# A nanobody interface with the putative lipoprotein VirB7

The starting design is a 113-residue nanobody (VHH) that sits mainly on loops of its target, the type IV secretion system putative lipoprotein VirB7 from Flavobacteriaceae. All structures and outcomes here are computational predictions, with nothing measured.

Target sequence: MKKIFLLFFSLALLTSCSSDDDGGTSGDDKILGKWFVTEINNTGAFPIEINDCNRQSFIDFKSDFTADSALYAEENGECNVDNSENDDWSSLGDSRYRFVIPFEGIGAQAGRADFNADLTEFIFYPDFLAGQNTNIVFEKR

Starting nanobody: QVQLQESGGGLVQAGGSLRLSCAASGNTDSIKFVGWYRQAPGKEREFVAAIIGTGSTMYADSVKGRFTISRDNAKNTVYLQMNSLKPEDTAVYYCASNGLEYWGQGTQVTVSS

Co-folded model of the target and the binder:
Amino acid sequence: MKKIFLLFFSLALLTSCSSDDDGGTSGDDKILGKWFVTEINNTGAFPIEINDCNRQSFIDFKSDFTADSALYAEENGECNVDNSENDDWSSLGDSRYRFVIPFEGIGAQAGRADFNADLTEFIFYPDFLAGQNTNIVFEKR
Amino acid sequence: QVQLQESGGGLVQAGGSLRLSCAASGNTDSIKFVGWYRQAPGKEREFVAAIIGTGSTMYADSVKGRFTISRDNAKNTVYLQMNSLKPEDTAVYYCASNGLEYWGQGTQVTVSS
Repeated sequence: MKKIFLLFFSLALLTSCSSDDDGGTSGDDKILGKWFVTEINNTGAFPIEINDCNRQSFIDFKSDFTADSALYAEENGECNVDNSENDDWSSLGDSRYRFVIPFEGIGAQAGRADFNADLTEFIFYPDFLAGQNTNIVFEKR
Repeated sequence: QVQLQESGGGLVQAGGSLRLSCAASGNTDSIKFVGWYRQAPGKEREFVAAIIGTGSTMYADSVKGRFTISRDNAKNTVYLQMNSLKPEDTAVYYCASNGLEYWGQGTQVTVSS
């Protein structure tokens, strides 16, 4: 009875070992996972409007500091993947990140990410639009 | 590496025009985004205009309809045509690329009333 109980307690401690496999600093970062671009606010300076097609565009942040992204665009009346890439991302601290924004021709940008409490949304404020108040809404699905 | 060089700044009367140039050299094939920024004395640097790899353009509300950004890929040069200039446009103008990683030295634009 006592020896069996100690074995179960030792097995419960094995679940804490998942915190030991952190080969970098991104193991439990709020940004990890697949996020879709659903809104762009204060778009006066931004050349891209969100539509039913390109709101399928996503970036999938991996714990190894890479990200898979796909850009969806309408061509010949059909919505298809226009481009897909694997690129680096990084945490800059203080809720700031650098990653390739999943839109054509923009490339990697740094900015602040404001996450909601349940980690289903973040709002990205890119540095390259300084003073324009533009933000990009990313949603987890 | 990429190097950026601005030119075309100067003194102009209100209502006048200037054309700025941003000439790129080095690894220019990596250049997709080019942006113009300006900084007036005692103010933060602000976005003016940009052109991206698709050829699409972006403008701050304060310059829309007056400024035009364009690119000549054969010359690796981005232009900012500034029309209907106002005293409020007085600043040092900078071009930047690659997520603001590369910056030019700046060119002074002074608009007198």

Numbering runs sequentially along each chain, without an antibody scheme. The binder's F33, Y37, M58 and L100 gather around target F128. Its CDR2 lies along target P47 and E104 to I106, while framework residue F47 rests on target L129 and Q132. Each round alters the incumbent, the best design so far, and is compared with it.

## CDR3 and the base of CDR2

Round 1 makes E101D in CDR3, where the glutamate has no lasting contact with the target. The substitution seems to help predicted binding. D101 forms a salt bridge with target R98, although binder M58 slips off target F46. The shorter side chain probably holds its charge in a better place for the arginine. E101D joins the incumbent.

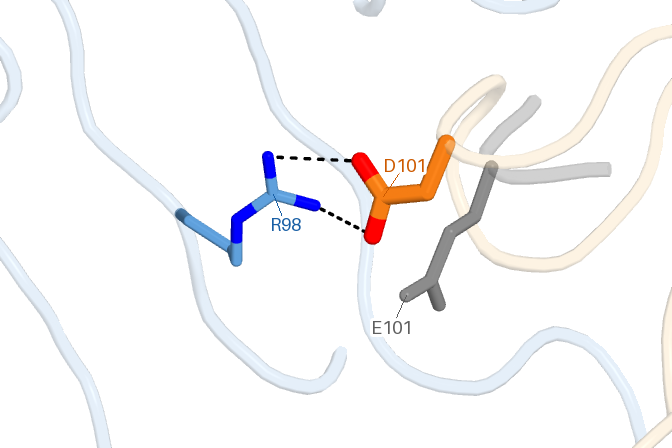
E101D beside target R98, with the old side chain gray, the new one orange and the target's residues blue. Each close-up shows one of several predicted models, with close polar atoms joined by dashes; the text goes by what most predictions agree on, which may be fewer bonds.

Round 2 tries I52V in CDR2, where isoleucine lies against target G105 and I106. Predicted binding stays put, and so does the incumbent. Valine gives up G105 but keeps I106, suggesting that a smaller hydrophobic group suffices. Binder F47 gains a backbone hydrogen bond with target A130, and M58 regains target F46, to no net benefit.

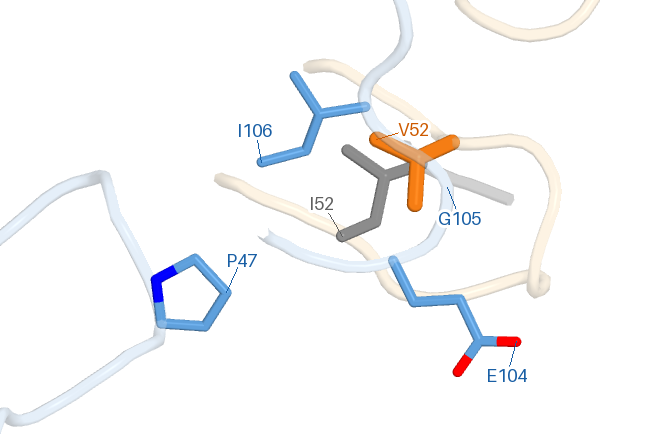
I52V with target P47, E104, G105 and I106.

Round 3 combines N98D+L100G. Binder N98 grazes target R98 and A108, while L100 rests on target D127 and F128. With both changes, the complex is expected to form less readily. D98 makes a backbone hydrogen bond to target R98, but G100 has no lasting contact. Losing the leucine's packing is a plausible cause, though neither change is tested alone.

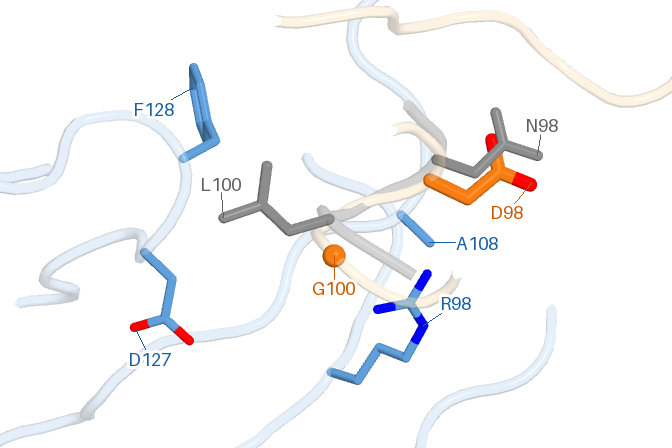
N98D+L100G with target R98, A108, D127 and F128.

Round 4 applies D101Q to the aspartate paired with target R98. The model suggests this leaves the binder holding the target less tightly. Q101 finds no stable partner, and binder Y37 stops packing against target F128. A neutral amide cannot form the salt bridge, which likely explains the loss.

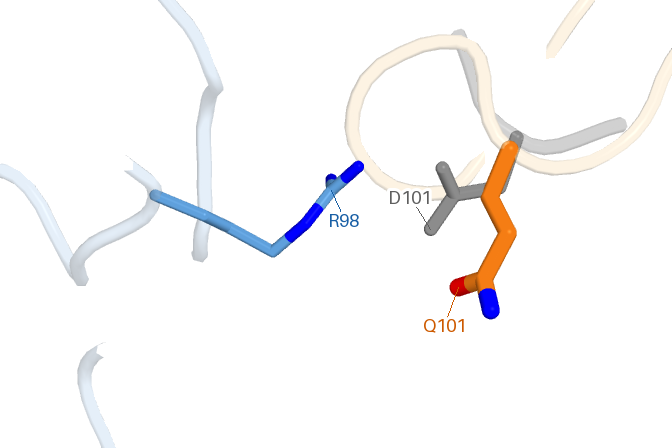
D101Q with target R98.

Round 5 evaluates N98R, replacing the binder asparagine that skims target R98 and A108. The result is predicted to be a looser binder than the incumbent. The new arginine only brushes target A108. Repulsion from the target's own R98 is possible, but the contacts do not establish a cause.

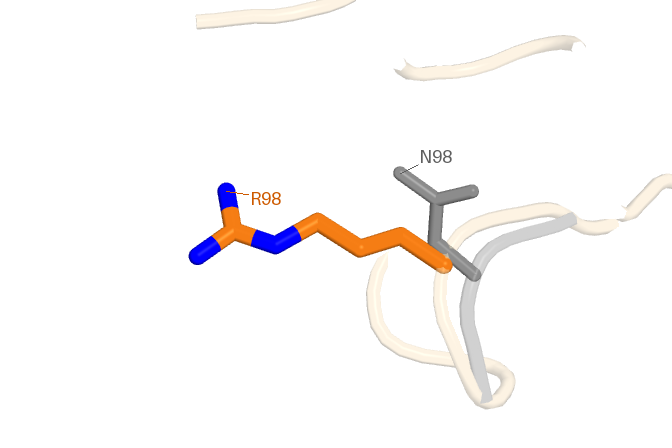
N98R on the binder, with no target residue close enough to draw.

## CDR2 and neighbouring CDR1

Round 6 pairs T54Y+M58A. T54 sits against target E104, and M58 spans target A45, P47 and F128. Next to the incumbent, this variant is predicted to bind far worse. The model cannot place it reliably, so there are no new contacts to read. Tyrosine may crowd the loop, or alanine may leave a hydrophobic gap; the two effects cannot be separated.

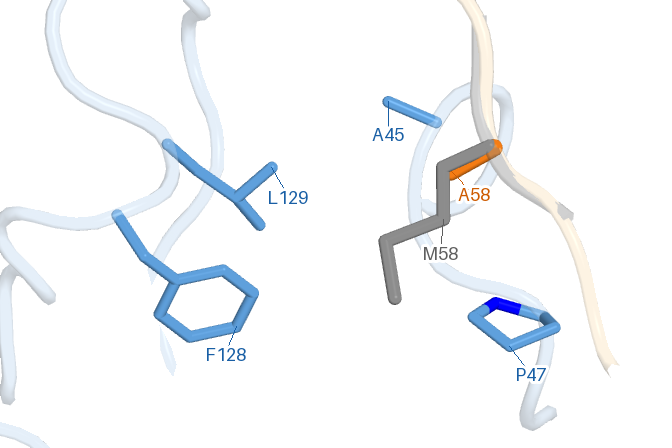
M58A near target A45, P47, F128 and L129, with the variant laid onto the earlier design's pose.

Round 7 makes G53S, at a glycine whose backbone hydrogen-bonds to that of target G105. It seems not to matter for predicted binding, and glycine stays. Serine keeps the same bond, as might be expected of a contact that needs no side chain.

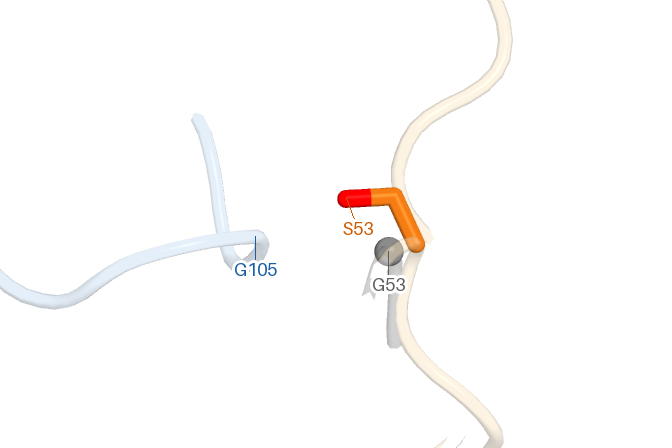
G53S with target G105.

Round 8 tries I52M, again at the isoleucine touching target G105 and I106. Computed binding holds about level. Methionine keeps both contacts and reaches target P47, while binder M58 picks up target F46. The position appears to accept hydrophobic side chains of several sizes without rewarding extra reach. The incumbent is unchanged.

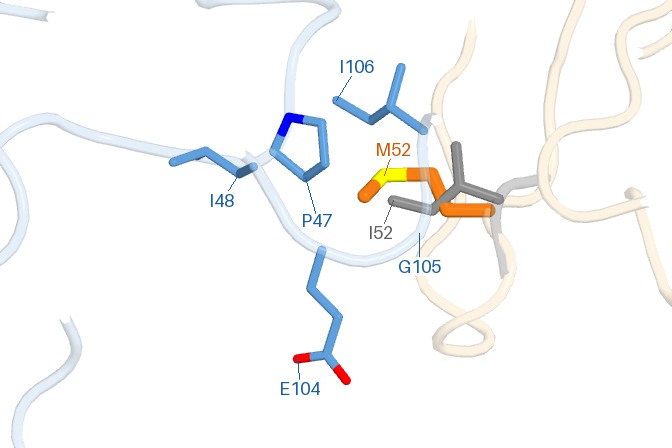
I52M with target P47, I48, E104, G105 and I106.

Round 9 applies T54S to the threonine resting on target E104. If the binder takes this substitution, the complex is predicted to form less readily. Serine makes no persistent contact. It retains the hydroxyl, so threonine's methyl group probably supplies packing or keeps the side chain oriented.

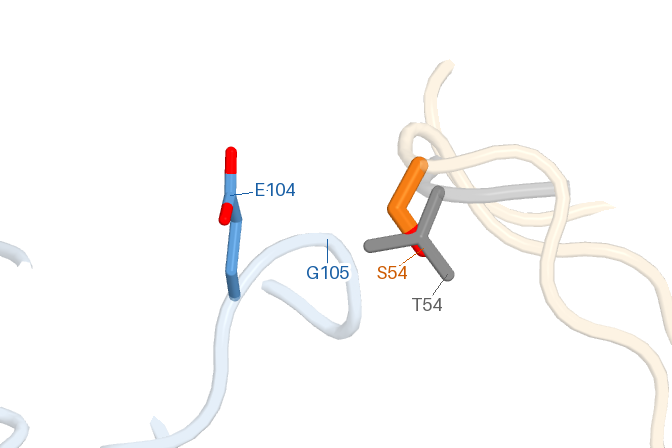
T54S with target E104 and G105.

Round 10 makes F33I in CDR1, where the ring lies against target F128. This probably leaves the modelled binder holding about as tightly. Isoleucine touches both target F128 and I106, so a sizeable aliphatic group can apparently stand in for the ring. The incumbent keeps F33.

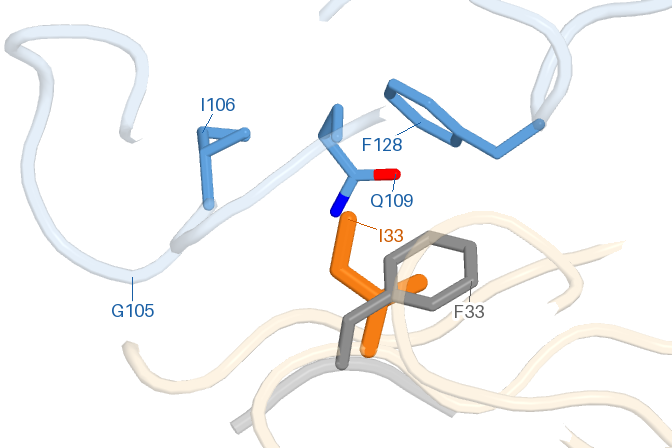
F33I with target G105, I106, Q109 and F128.

Round 11 evaluates S56F, at a CDR2 serine that only just reaches target P47. The result is predicted to be a tighter binder than the incumbent. F56 packs on that proline, a favorable partner for an aromatic face and a likely source of the gain. Binder F47 adds contacts with target A45 and A130, and M58 shifts from target P47 to F46, while G53 loses its bond to target G105. S56F is carried forward.

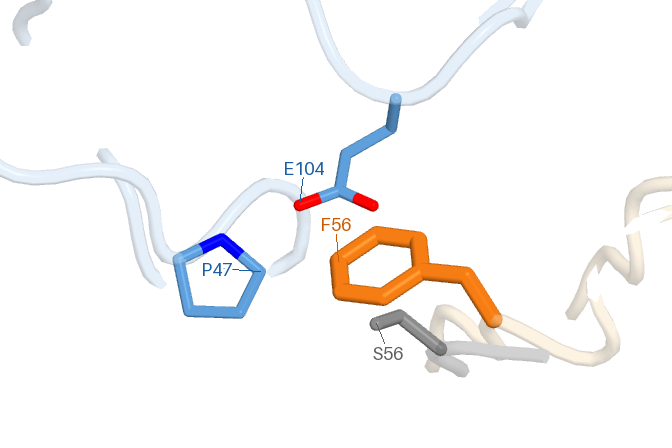
S56F with target P47 and E104.

Round 12 combines K32H+I52V. K32 grazes target G105, and I52 lies on target G105 and I106. Against the incumbent, the pair is predicted to bind better. H32 hydrogen-bonds to the backbone of target I106, against which V52 still packs. Binder D61 also meets target G44, and N98 gains a backbone hydrogen bond to target Q109. Since I52V alone was neutral earlier, histidine is the likelier contributor, but it is never tested alone. Both substitutions are kept.

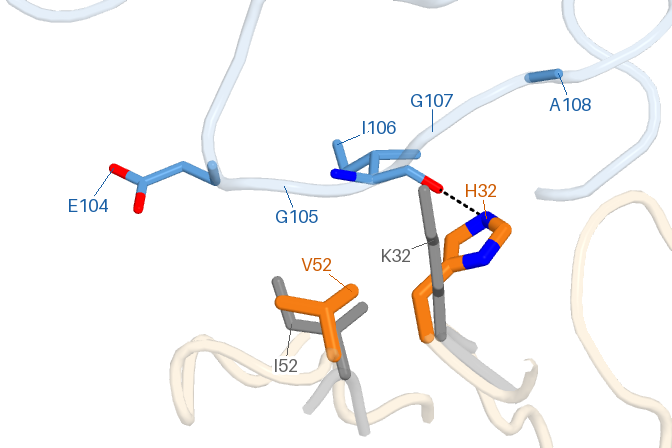
K32H+I52V with target E104, G105, I106, G107 and A108.

Round 13 tries Y59M, where tyrosine makes only glancing contact with target G44 and A45. The change seems to make no real difference to predicted binding and is not adopted. Methionine skims the same residues, suggesting that this side chain contributes little.

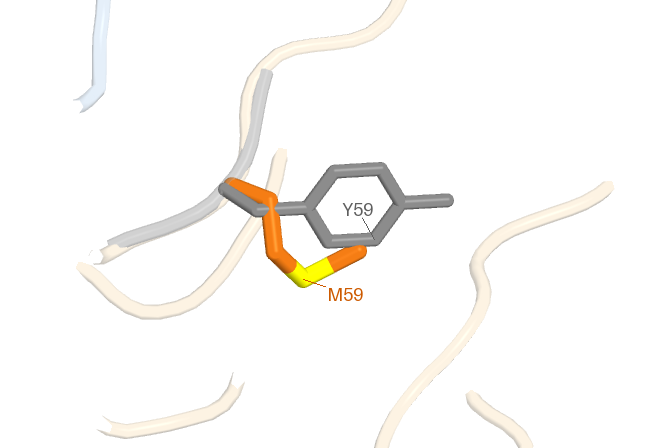
Y59M on the binder, with no target residue close enough to draw.

## Contacts across the three CDRs

Round 14 pairs N98T+D101S. Binder N98 has its backbone hydrogen bond to target Q109, and D101 its salt bridge with target R98. Predicted binding goes down. T98 has no lasting contact, S101 scarcely reaches the arginine, and binder L100 comes off target F128. CDR3 appears to loosen as a whole, and either substitution could be responsible.

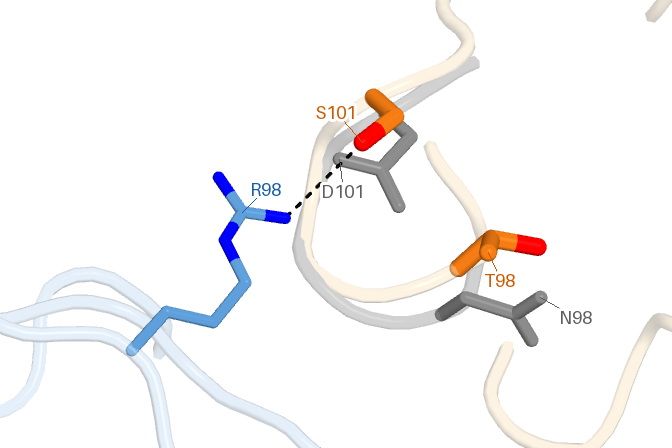
N98T+D101S with target R98.

Round 15 applies F33T to the ring packed against target F128. With this substitution, the complex is expected to form far less readily. Threonine still touches F128 and adds a hydrogen bond to the backbone of target I106. Despite other small gains, binder F47 loses target A45 and A130, and D61 loses target G44. Given that isoleucine was tolerated, threonine is probably too small or too polar for this spot.

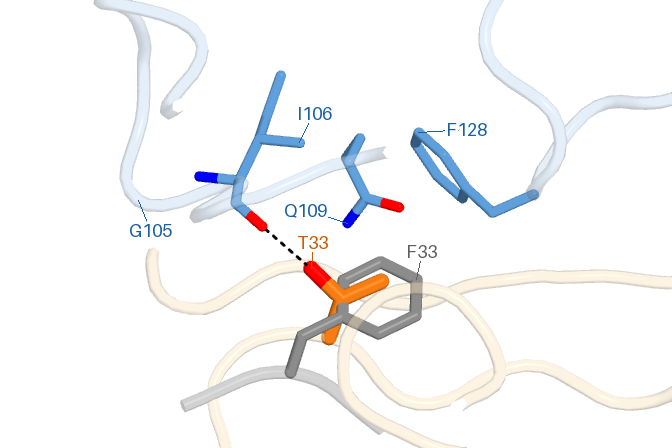
F33T with target G105, I106, Q109 and F128.

Round 16 combines L100T+D101S. The leucine covers target D127 and F128, and the aspartate pairs with target R98. The model indicates that this leaves the binder holding less tightly. T100 only brushes target Q109, D127 and F128, S101 offers R98 a hydrogen bond in place of the salt bridge, and binder N98 loses its bond to target Q109. Reduced packing and the missing charge may both contribute.

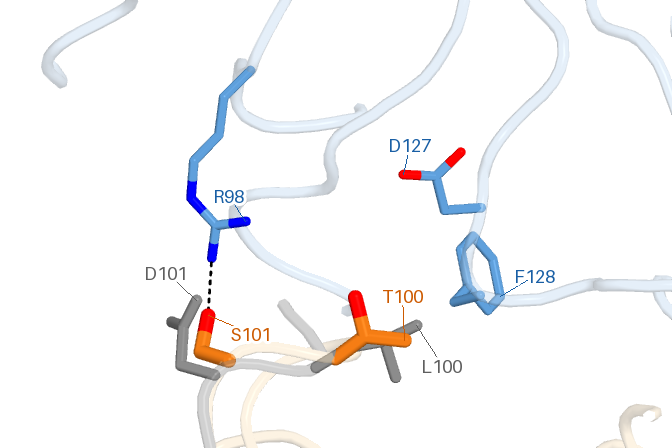
L100T+D101S with target R98, D127 and F128.

Round 17 evaluates Y59R, at the tyrosine that skims target G44 and A45. The result is predicted to bind about as tightly as the incumbent, which stays. Arginine makes the same faint contacts, and binder G99 gains a backbone hydrogen bond to target R98. Tolerance of a charge fits a position at the edge of the interface.

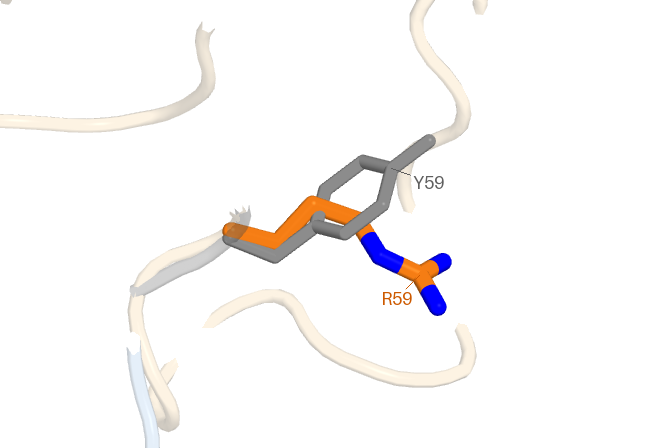
Y59R, with the old binder laid onto the new pose and no target residue close enough to draw.

Round 18 makes F56I, where the ring now covers target P47, I48 and E104. Compared with the incumbent, the variant is predicted to bind far worse. Isoleucine keeps only P47. Binder M58 moves from target F46 back to P47, and D61 leaves target G44. Hydrophobicity alone seems insufficient here, as a branched chain cannot span what the broad ring does.

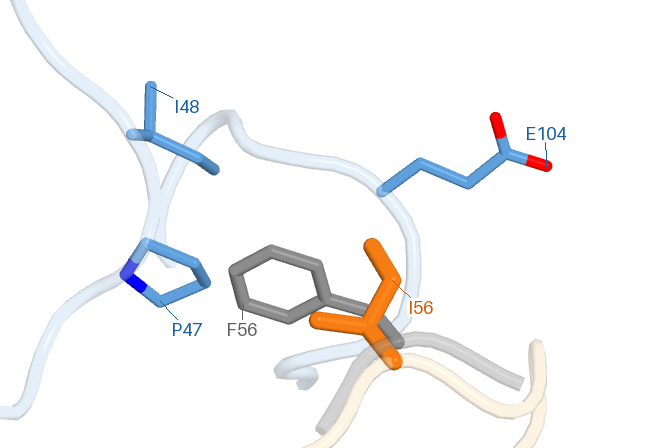
F56I with target P47, I48 and E104.

## The assembled interface

The best design overall is the one from round 12, carrying K32H+I52V+S56F+E101D. It is predicted to bind far better than the start, and its interface is modelled with confidence.

Final nanobody: QVQLQESGGGLVQAGGSLRLSCAASGNTDSIHFVGWYRQAPGKEREFVAAIVGTGFTMYADSVKGRFTISRDNAKNTVYLQMNSLKPEDTAVYYCASNGLDYWGQGTQVTVSS

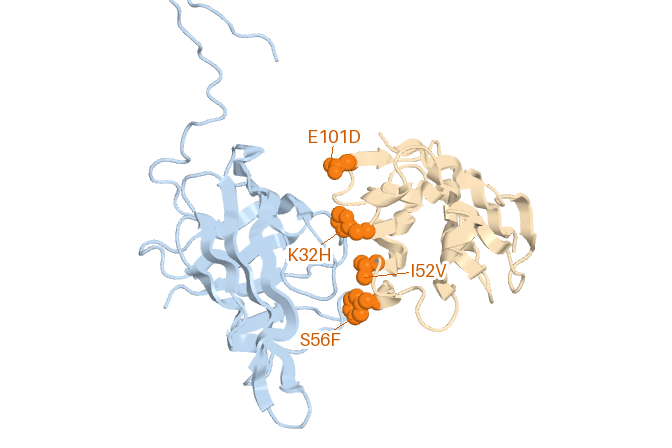
The final complex, with the target pale blue, the binder pale orange and the side chains that differ from the start as orange spheres.

The predictions favor a binder that surrounds target F128 with substantial hydrophobic side chains: phenylalanine or isoleucine at 33, together with Y37, M58 and L100, although those three are never varied alone. They favor an aromatic ring at binder position 56, over target P47 and I48, and a short acidic side chain at 101, facing target R98.

Along target E104 to I106, the favored arrangement has binder H32 and T54 hydrogen-bonding to the backbone and a hydrophobic residue at 52 against I106. Binder N98 and the framework contacts of F47, D61 and K64 complete the interface. Position 59 is permissive, and 53 accepts serine.

The changes to avoid, by these predictions, are threonine at 33, serine at 54, serine or isoleucine at 56, arginine at 98, removal of the charge at 101, and the T54Y+M58A pair. An added hydrogen bond is no assurance of better predicted binding when packing is lost alongside it.